The target is a DUF1844 domain-containing protein from Actinomycetota.

Target sequence: MSGTSSDEARDIAEVPAVEVINTVAVHLLSAAAVKCGLADDPESQLDLDEARKLINALAGLVTASAPELGDHHARALRDGLRTVQLAFREASHFPDEPGKGPGEKWTGPVN

Starting antibody Fv, with VH and VL each numbered sequentially: VH: EVQLVESGGGLVQPGKSLKLSCEASGFKFIIYIDHWVRQAPGRGLESVAYILGKRSLQKYADAVKGRFTVSRDNAKNLLFLQMNILKSEDTAMYYCARRNFGIIYWGQGTMVTVSS VL: DIQMTQSPSSLPASLGDRVTINCQASQDIDERLNWYQQKPGKAPKLLIYYADDLADGVPSRFSGSGSGRDSSFTISSLESEDIGSYYCQQNDQFPLTFGPGTKLEIK

In silico complex, binder last:
């Protein structure tokens, strides 16, 4: 029998794929929010180069997985994604042109 | 359970100031767009101001621009609306509202009456 | 700002009726539209979000549909507790904007 290798008291072999995807997406979203300066210590945490990478990854993940996530999860994640895209733009000294911001090649321009 | 509670409303003379507060509790995520929305007696709902993050976007309706200031204390979970140079047309029920994952949660409102 | 319109502005109906309220946005808002019920002196209560998702604790006789610029809200069988005002609200862009409301009355 395989050994126990659960990280959080639950074997990943027993976790549905939708739950894994949602957990990863929420982590990407949380990290992006911190790097956009939305958490408790913006001065030390703001890093738009890192935020761009995280938002791009999140947008790609949500777009690719939306059919499998179901409407409930996908709608929530898209709302969070839109929120960090707006926060990124507001934190930028030179905002990207519409359609050129992080994640926008998948989501379209963020208004 | 999530909750928003407004306070600070009351009767005030035109030209005076009033500061509204909203205490949030039970929210677990760090991404919030907080709103002040008002409703004059017998009228519809009108956005007054909103704020994203600690120091990010702050935006105001034209009718209150230059007179009202929205602010947020994330450590204390407090949202504020400083209302200066109040006019009779500012008379309304004022609600705080918080957008979290596309869902908007509302407080019960605090009444502001601006009258001589 | 995205302008929202609603029809009808007043809706008298009988208990058990199927009632429908329509909402239109001035531009494409995808499915980012909410519906609220408001009783006099009370805060708005969320009924529907993302055009067709029922909020927790909301009876299944309430439903919504639509995308793009046009959305509708339906009560399949009107009950006396459904009296109040109904608002649509676009959740696509800031500032959030609301329809002018529909007053639902029992006849």
């Amino acid at each position: 029998m395989s050994g126990t290798s659960s990280d959080e008291a639950r074997d990943i072999a027993e976790v549905p794929a939708v739950e894994v995807i949602n957990t990863v997406a929420v982590h990407l979203l949380s990290a992006a929010a911190v790097k956009c300066g939305l958490a408790d210590d913006p001065e030390s945490q703001l890093d738009l180069d890192e935020a761009r990478k995280l938002i791009n990854a999140l947008a790609g993940l949500v777009t690719a997985s939306a059919p499998e996530l179901g409407d409930h999860h996908a709608r929530a994640l898209r709302d969070g994604l839109r929120t960090v895209q707006l926060a990124f733009r507001e934190a930028s000294h030179f905002p990207d042109e519409p359609g050129k911001g992080p994640g926008e090649k998948w989501t379209g321009p963020v208004n | 359970e999530v909750q928003l509670v407004e306070s600070g409303g009351g009767l005030v003379q035109p030209g005076k100031s009033l500061k509204l507060s909203c205490e949030a509790s039970g929210f677990k995520f760090i991404i919030y767009i907080d709103h002040w929305v008002r409703q004059a007696p017998g009228r519809g709902l009108e956005s007054v101001a909103y704020i994203l993050g600690k120091r990010s976007l702050q935006k105001y309706a034209d009718a209150v621009k230059g007179r009202f200031t929205v602010s947020r204390d994330n450590a204390k979970n407090l949202l504020f609306l400083q209302m200066n140079i109040l006019k009779s047309e500012d008379t309304a029920m004022y609600y705080c509202a918080r957008r979290n994952f596309g869902i908007i949660y509302w407080g019960q409102g605090t009444m502001v009456t601006v009258s001589s | 700002d995205i302008q929202m319109t609603q029809s009808p502005s007043s809706l008298p109906a009988s208990l058990g009726d199927r009632v429908t309220i329509n909402c239109q946005a001035s531009q494409d808002i995808d499915e980012r539209l909410n519906w609220y019920q408001q009783k006099p002196g009370k805060a708005p209560k969320l009924l529907i979000y993302y055009a067709d998702d029922l909020a927790d604790g909301v009876p299944s006789r309430f439903s919504g549909s639509g995308s793009g610029r046009d959305s509708s809200f339906t009560i399949s069988s009107l009950e006396s507790e459904d009296i109040g005002s109904y608002y649509c609200q676009q959740n696509d862009q800031f500032p959030l904007t609301f329809g002018p409301g529909t007053k639902l009355e029992i006849k």

All structures and outcomes here are computed, and none has been confirmed by experiment.

## Variant 1: VH Arg99

VH p.Arg99Gln replaces a CDR-H3 arginine that forms a salt bridge with target Asp79. The predicted grip on the target loosens. Gln99 makes no steady contact, and although VL Arg32 now pairs with Asp79, this apparently does not make up for the lost charge.

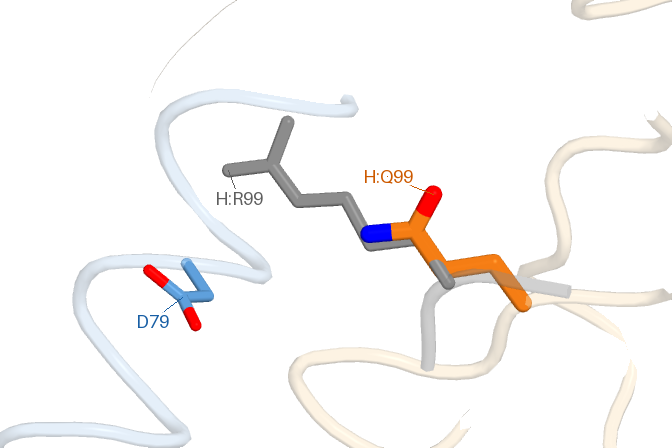
VH p.Arg99Gln near target Asp79, with the old side chain in gray, the new one in orange and target residues in blue. Only one of the repeated predictions is pictured each time, with dashes for its possible hydrogen bonds; a bond that most other predictions lack is treated as absent in the text.

## Variant 2: VH Phe101

VH p.Phe101Leu changes a CDR-H3 residue that lies against target Leu29, Ala76 and Gly80 and hydrogen-bonds to Asp79 through its backbone. Following the substitution, predicted binding is essentially unaltered, and the incumbent stays. Leu101 keeps only the Ala76 contact, so the ring seems dispensable.

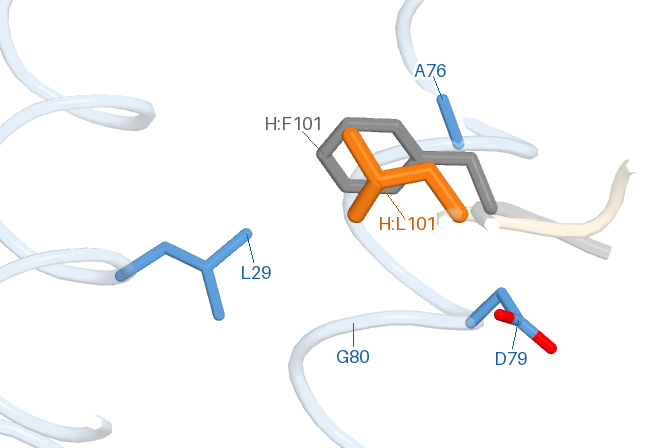
VH p.Phe101Leu with target Leu29, Ala76, Asp79 and Gly80.

## Variant 3: VH Leu52

VH p.Leu52Tyr alters a CDR-H2 leucine nestled against target Thr83, Leu86 and Ala87. Introduced into the incumbent, it produces a large predicted loss in binding. The complex cannot be modelled reliably, perhaps because tyrosine is too bulky for this largely nonpolar patch.

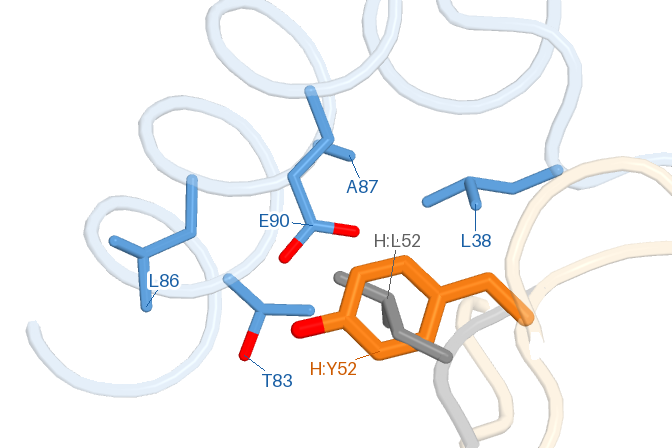
VH p.Leu52Tyr with target Leu38, Thr83, Leu86, Ala87 and Glu90.

## Variant 4: VH Leu52

VH p.Leu52Gly removes the same side chain from target Thr83, Leu86 and Ala87. With it, the modelled complex seems far more loosely bound. No dependable pose emerges. Together with the tyrosine result, this suggests that the patch needs filling by a medium-sized hydrophobic group.

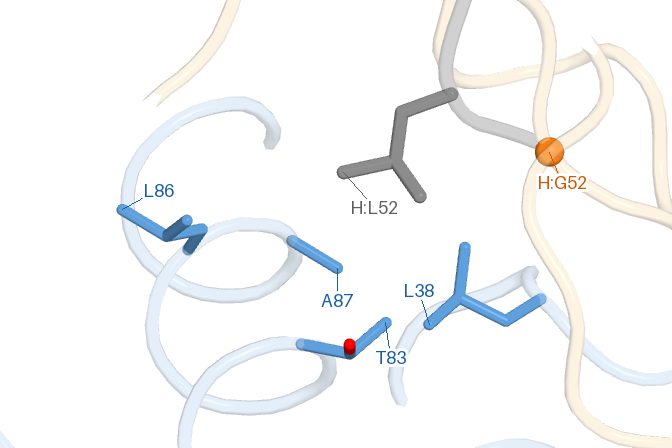
VH p.Leu52Gly with target Leu38, Thr83, Leu86 and Ala87.

## Variant 5: VH Gly53

VH p.Gly53Glu adds a side chain where CDR-H2 grazes target Leu38. The change seems to hurt predicted binding badly. The binder's placement becomes uncertain, possibly because a long, negative side chain suits poorly a target loop that already carries Asp40, Asp41 and Glu43.

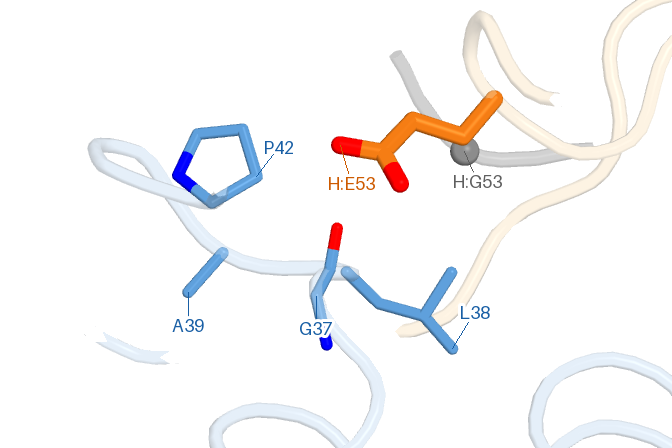
VH p.Gly53Glu with target Gly37, Leu38, Ala39 and Pro42.

## Variant 6: VH Lys54 and Arg99, VL Arg32 and Leu96

This variant combines VH p.Lys54Pro and p.Arg99Asp with VL p.Arg32Tyr and p.Leu96Val. Lys54 brushes target Asp40 and Pro42, Arg99 pairs with target Asp79, Arg32 sits near the like charge of target Arg82, and Leu96 has no steady contact. Compared with the incumbent, the binder shows a large loss of predicted affinity. It has no trustworthy pose. Placing an acid opposite Asp79 is a plausible cause, but the substitutions cannot be separated.

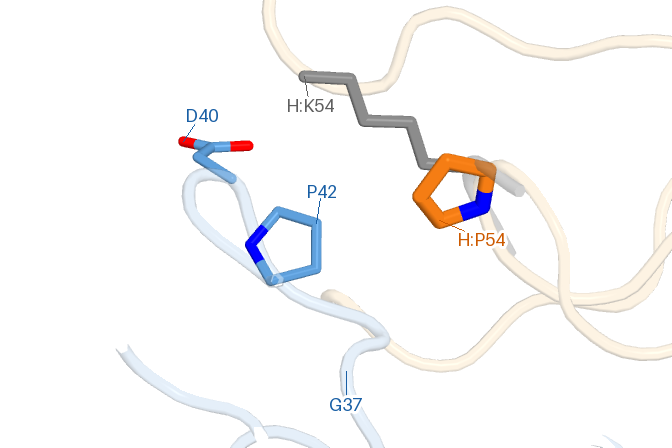
VH p.Lys54Pro with target Gly37, Asp40 and Pro42.

## Variant 7: VH Phe101

VH p.Phe101Pro replaces the residue that touches target Leu29, Ala76 and Gly80 and bonds to Asp79 through its backbone. The predicted grip loosens sharply, leaving no reliable pose. Since leucine is tolerated, the likely problem is proline's backbone, which lacks an amide hydrogen and constrains the loop.

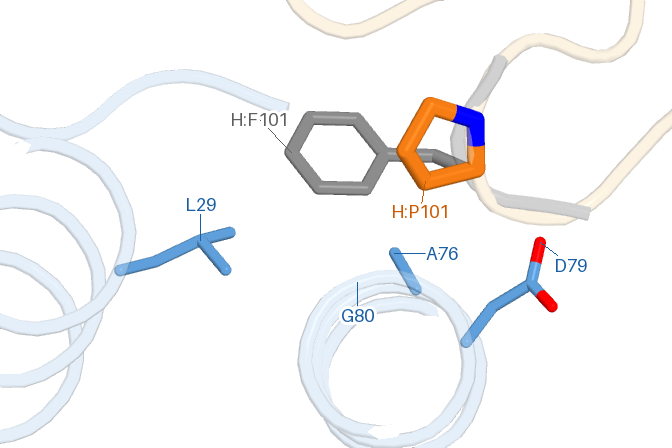
VH p.Phe101Pro with target Leu29, Ala76, Asp79 and Gly80.

## Variant 8: VL Tyr49

VL p.Tyr49Ser shortens a framework residue that just reaches target His72. Following it, computed binding is about the same, and the incumbent is kept. Ser49 has no lasting contact, suggesting that this peripheral touch contributes little.

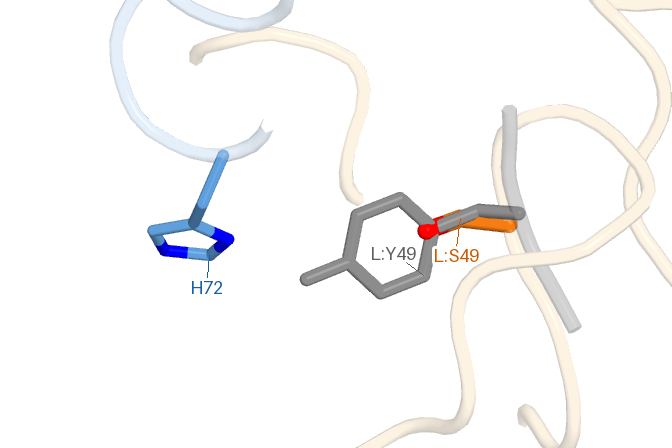
VL p.Tyr49Ser with target His72.

## Variant 9: VL Glu31

VL p.Glu31Phe replaces a CDR-L1 glutamate salt-bridged to target Arg75. It produces a predicted gain in binding, and the variant becomes the incumbent. Phe31 rests against Arg75, VL Arg32 gains a salt bridge to target Asp79, and VL Tyr50 adds contacts with target Arg75 and Ala76, while some CDR-H1 packing is lost. An aromatic face suits arginine, and Glu31 may have been redundant because VL Asp52 and Asp53 also pair with Arg75 in the starting design.

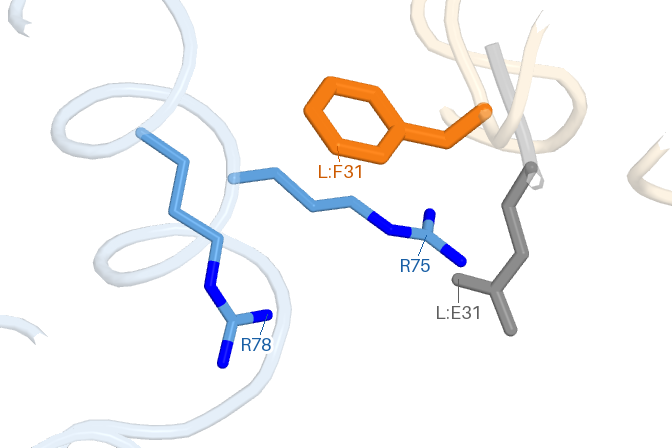
VL p.Glu31Phe with target Arg75 and Arg78.

## Variant 10: VH Ile31 and Leu57, VL Tyr50 and Asp52

VH p.Ile31Tyr and p.Leu57Tyr come with VL p.Tyr50Met and p.Asp52Tyr. On the target, Ile31 touches Leu29 and Ala33, Leu57 touches Glu90, Tyr50 engages Arg75, Ala76 and Asp79, and Asp52 pairs with Arg75. With these substitutions, the predicted complex seems more loosely bound.

Tyr31 extends to target Leu38 and Thr83, and Tyr57 stays on Glu90. However, Met50 loses Asp79, and Tyr52 only leans on Arg75, which VL Asp53 now pairs with. The lost polar bonds may outweigh the added packing, though no single substitution can be blamed.

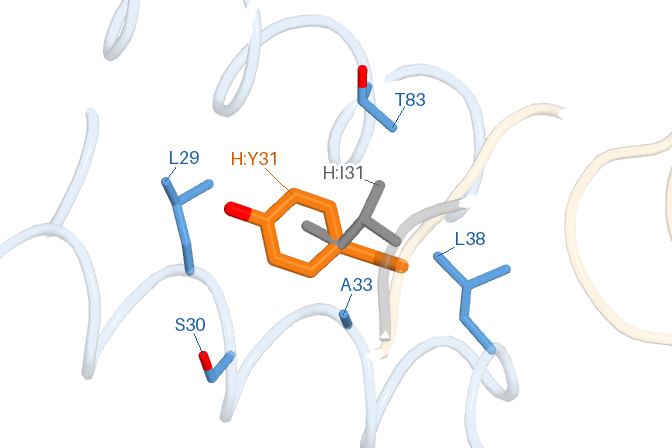
VH p.Ile31Tyr with target Leu29, Ser30, Ala33, Leu38 and Thr83.

## Variant 11: VL Tyr50

VL p.Tyr50Val changes the CDR-L2 tyrosine that spans target Arg75, Ala76 and Asp79, hydrogen-bonding to Arg75 and Asp79. The change seems very damaging to predicted binding. No convincing pose remains, probably because valine has neither the reach nor the hydroxyl to serve this stretch of helix.

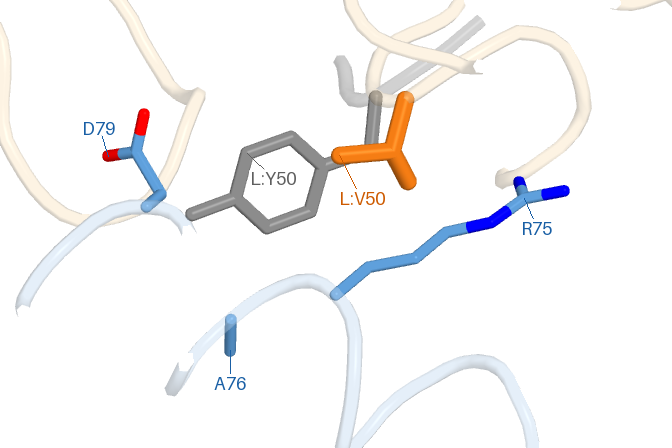
VL p.Tyr50Val with target Arg75, Ala76 and Asp79.

## Variant 12: VH Gly53

VH p.Gly53Asn alters the glycine that lightly touches target Leu38. Relative to the incumbent, the binder shows a gain in predicted affinity and is carried forward.

The pose shifts, with Asn53 skimming target Cys36, Gly37 and Pro42. VH Ile30 and Tyr32 form backbone-to-backbone hydrogen bonds with target Asp40 and Leu38, respectively, while VH Arg99 loses its salt bridge. The gain may come from this new seating against the loop, which a short, neutral amide seems to allow where glutamate does not.

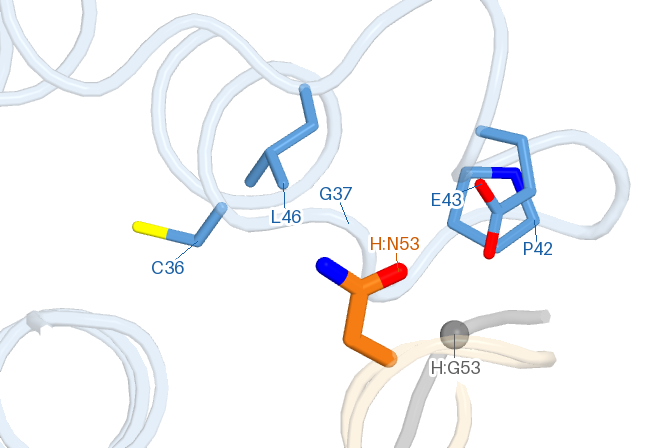
VH p.Gly53Asn with target Cys36, Gly37, Pro42, Glu43 and Leu46, the old binder laid onto the new pose.

## Variant 13: VL Asp92

VL p.Asp92Phe replaces a CDR-L3 aspartate that holds target Arg82 by a salt bridge, packing and a backbone hydrogen bond. The computed grip loosens. Phe92 retains all but the salt bridge, and the contacts of VL Asp30 with target Arg78 and VL Phe94 with target Glu90 disappear. Arg82 probably needs this countercharge, especially with VL Arg32 nearby.

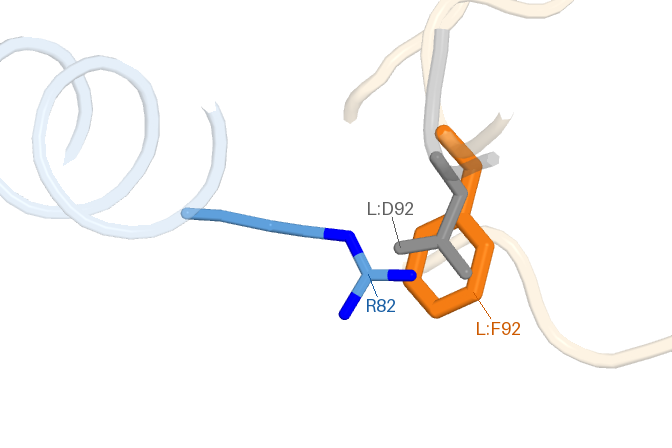
VL p.Asp92Phe with target Arg82.

## Variant 14: VL Arg32

VL p.Arg32Gly removes a CDR-L1 side chain that pairs with target Asp79, hydrogen-bonds to the backbone of Arg78 and lies along Arg82. Following it, predicted binding is greatly reduced, and the pose becomes unreliable. The arginine's bonds evidently outweigh any repulsion from Arg82.

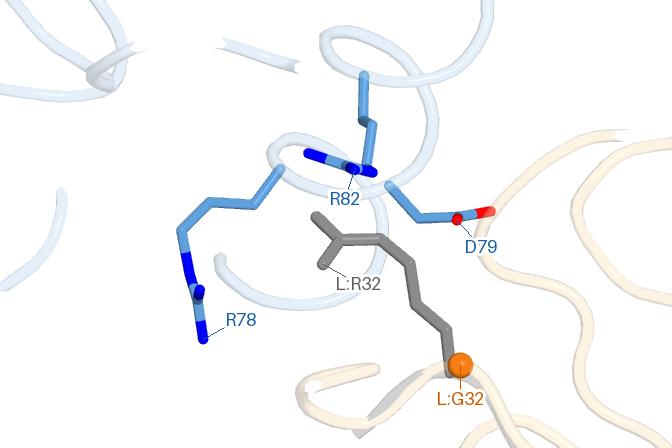
VL p.Arg32Gly with target Arg78, Asp79 and Arg82, the variant laid onto the earlier design's pose.

## Variant 15: VH Lys54, Leu57 and Phe101, VL Gln93

VH p.Lys54Glu, p.Leu57Met and p.Phe101Leu join VL p.Gln93Asn. On the target, Lys54 grazes Ala39, Asp41 and Pro42, Leu57 meets Glu90, Phe101 contacts Leu29, Gly80 and Thr83, and Gln93 bonds to the Val110 backbone. Introduced into the incumbent, the set produces a predicted gain in binding, and all are retained.

Glu54 has no steady contact, Met57 reaches target Ala91, and Leu101 makes only glancing contacts. Asn93 hydrogen-bonds to target Arg89 and the Asn111 backbone, and VH Arg99 regains target Asp79. These polar bonds may explain the gain, but no substitution can claim it alone.

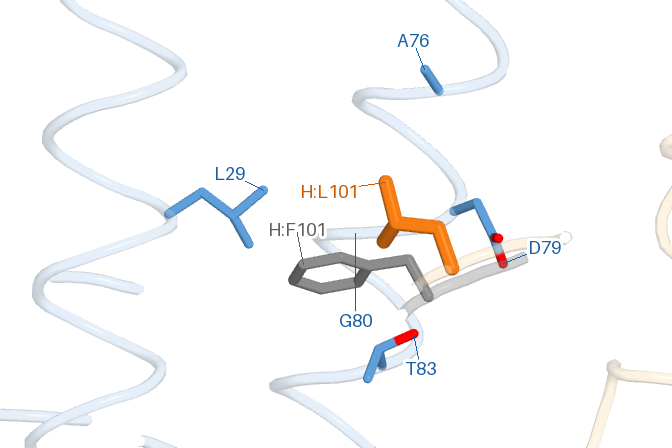
VH p.Phe101Leu with target Leu29, Ala76, Asp79, Gly80 and Thr83.

## Variant 16: VL Arg32

VL p.Arg32Tyr replaces the arginine that engages target Arg78, Asp79 and Arg82. With it, the modelled complex seems much more loosely bound. Tyr32 touches Asp79 and Arg82 but forms neither the salt bridge nor the hydrogen bond. The pose shifts, and VH Tyr32 loses target Asp40. As glycine also fares poorly, arginine's charge and hydrogen bonding appear to matter more than bulk.

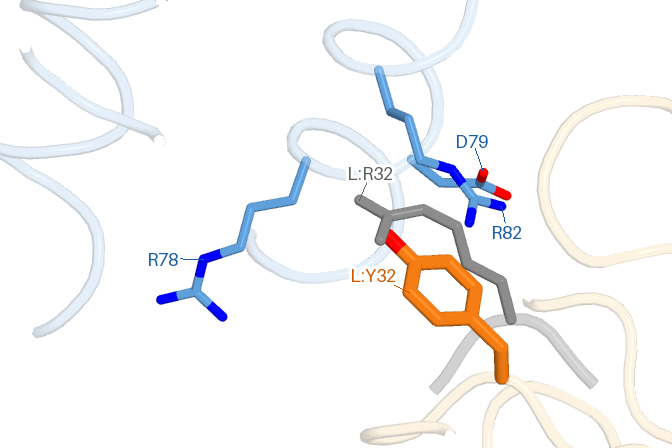
VL p.Arg32Tyr with target Arg78, Asp79 and Arg82.

## Variant 17: VL Asp53

VL p.Asp53Glu lengthens a CDR-L2 acid that hydrogen-bonds to target His72. The change seems to do little to predicted binding, and the incumbent stands. Glu53 keeps that bond and adds a salt bridge to target Arg75, perhaps a redundant one given VL Asp52.

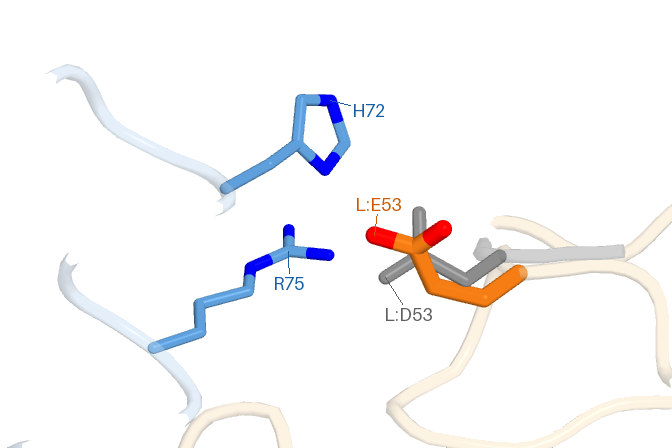
VL p.Asp53Glu with target His72 and Arg75.

## The resulting design

The best design is variant 15, which carries VH p.Gly53Asn, p.Lys54Glu, p.Leu57Met and p.Phe101Leu with VL p.Glu31Phe and p.Gln93Asn. It is predicted to bind far better than the start, with a confidently modelled interface.

Final sequence: VH: EVQLVESGGGLVQPGKSLKLSCEASGFKFIIYIDHWVRQAPGRGLESVAYILNERSMQKYADAVKGRFTVSRDNAKNLLFLQMNILKSEDTAMYYCARRNLGIIYWGQGTMVTVSS VL: DIQMTQSPSSLPASLGDRVTINCQASQDIDFRLNWYQQKPGKAPKLLIYYADDLADGVPSRFSGSGSGRDSSFTISSLESEDIGSYYCQQNDNFPLTFGPGTKLEIK

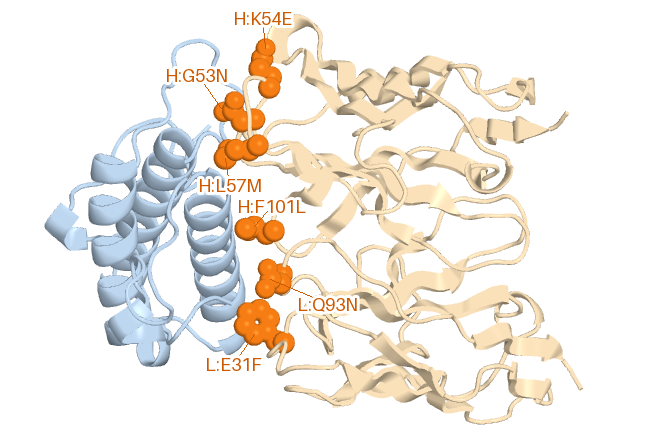
The final complex, with the target in pale blue, the binder in pale orange and side chains that differ from the start as orange spheres.

## What the target wants

The predictions favor a polar network along the target helix from Arg75 to Arg82. Target Asp79 is best met by arginines at VL 32 and VH 99 and a tyrosine at VL 50, supported by the backbone of VH Gly102. Target Arg82 prefers an acid at VL 92, while target Arg75 suits an aromatic ring at VL 31 alongside the acid at VL 52.

Further along that helix, the surface around target Ala87 favors leucine at VH 52. The target loop from Gly37 to Asp40 suits a small, neutral amide at VH 53 and hydrogen bonds from CDR-H1. VL 49 tolerates serine, VL 53 either acid, and VH 101 either leucine or phenylalanine.

The predictions argue against stripping charges from the partners of target Asp79 and Arg82, or shortening VL Tyr50. They also disfavor tyrosine or glycine at VH 52, glutamate at VH 53 and proline at VH 101.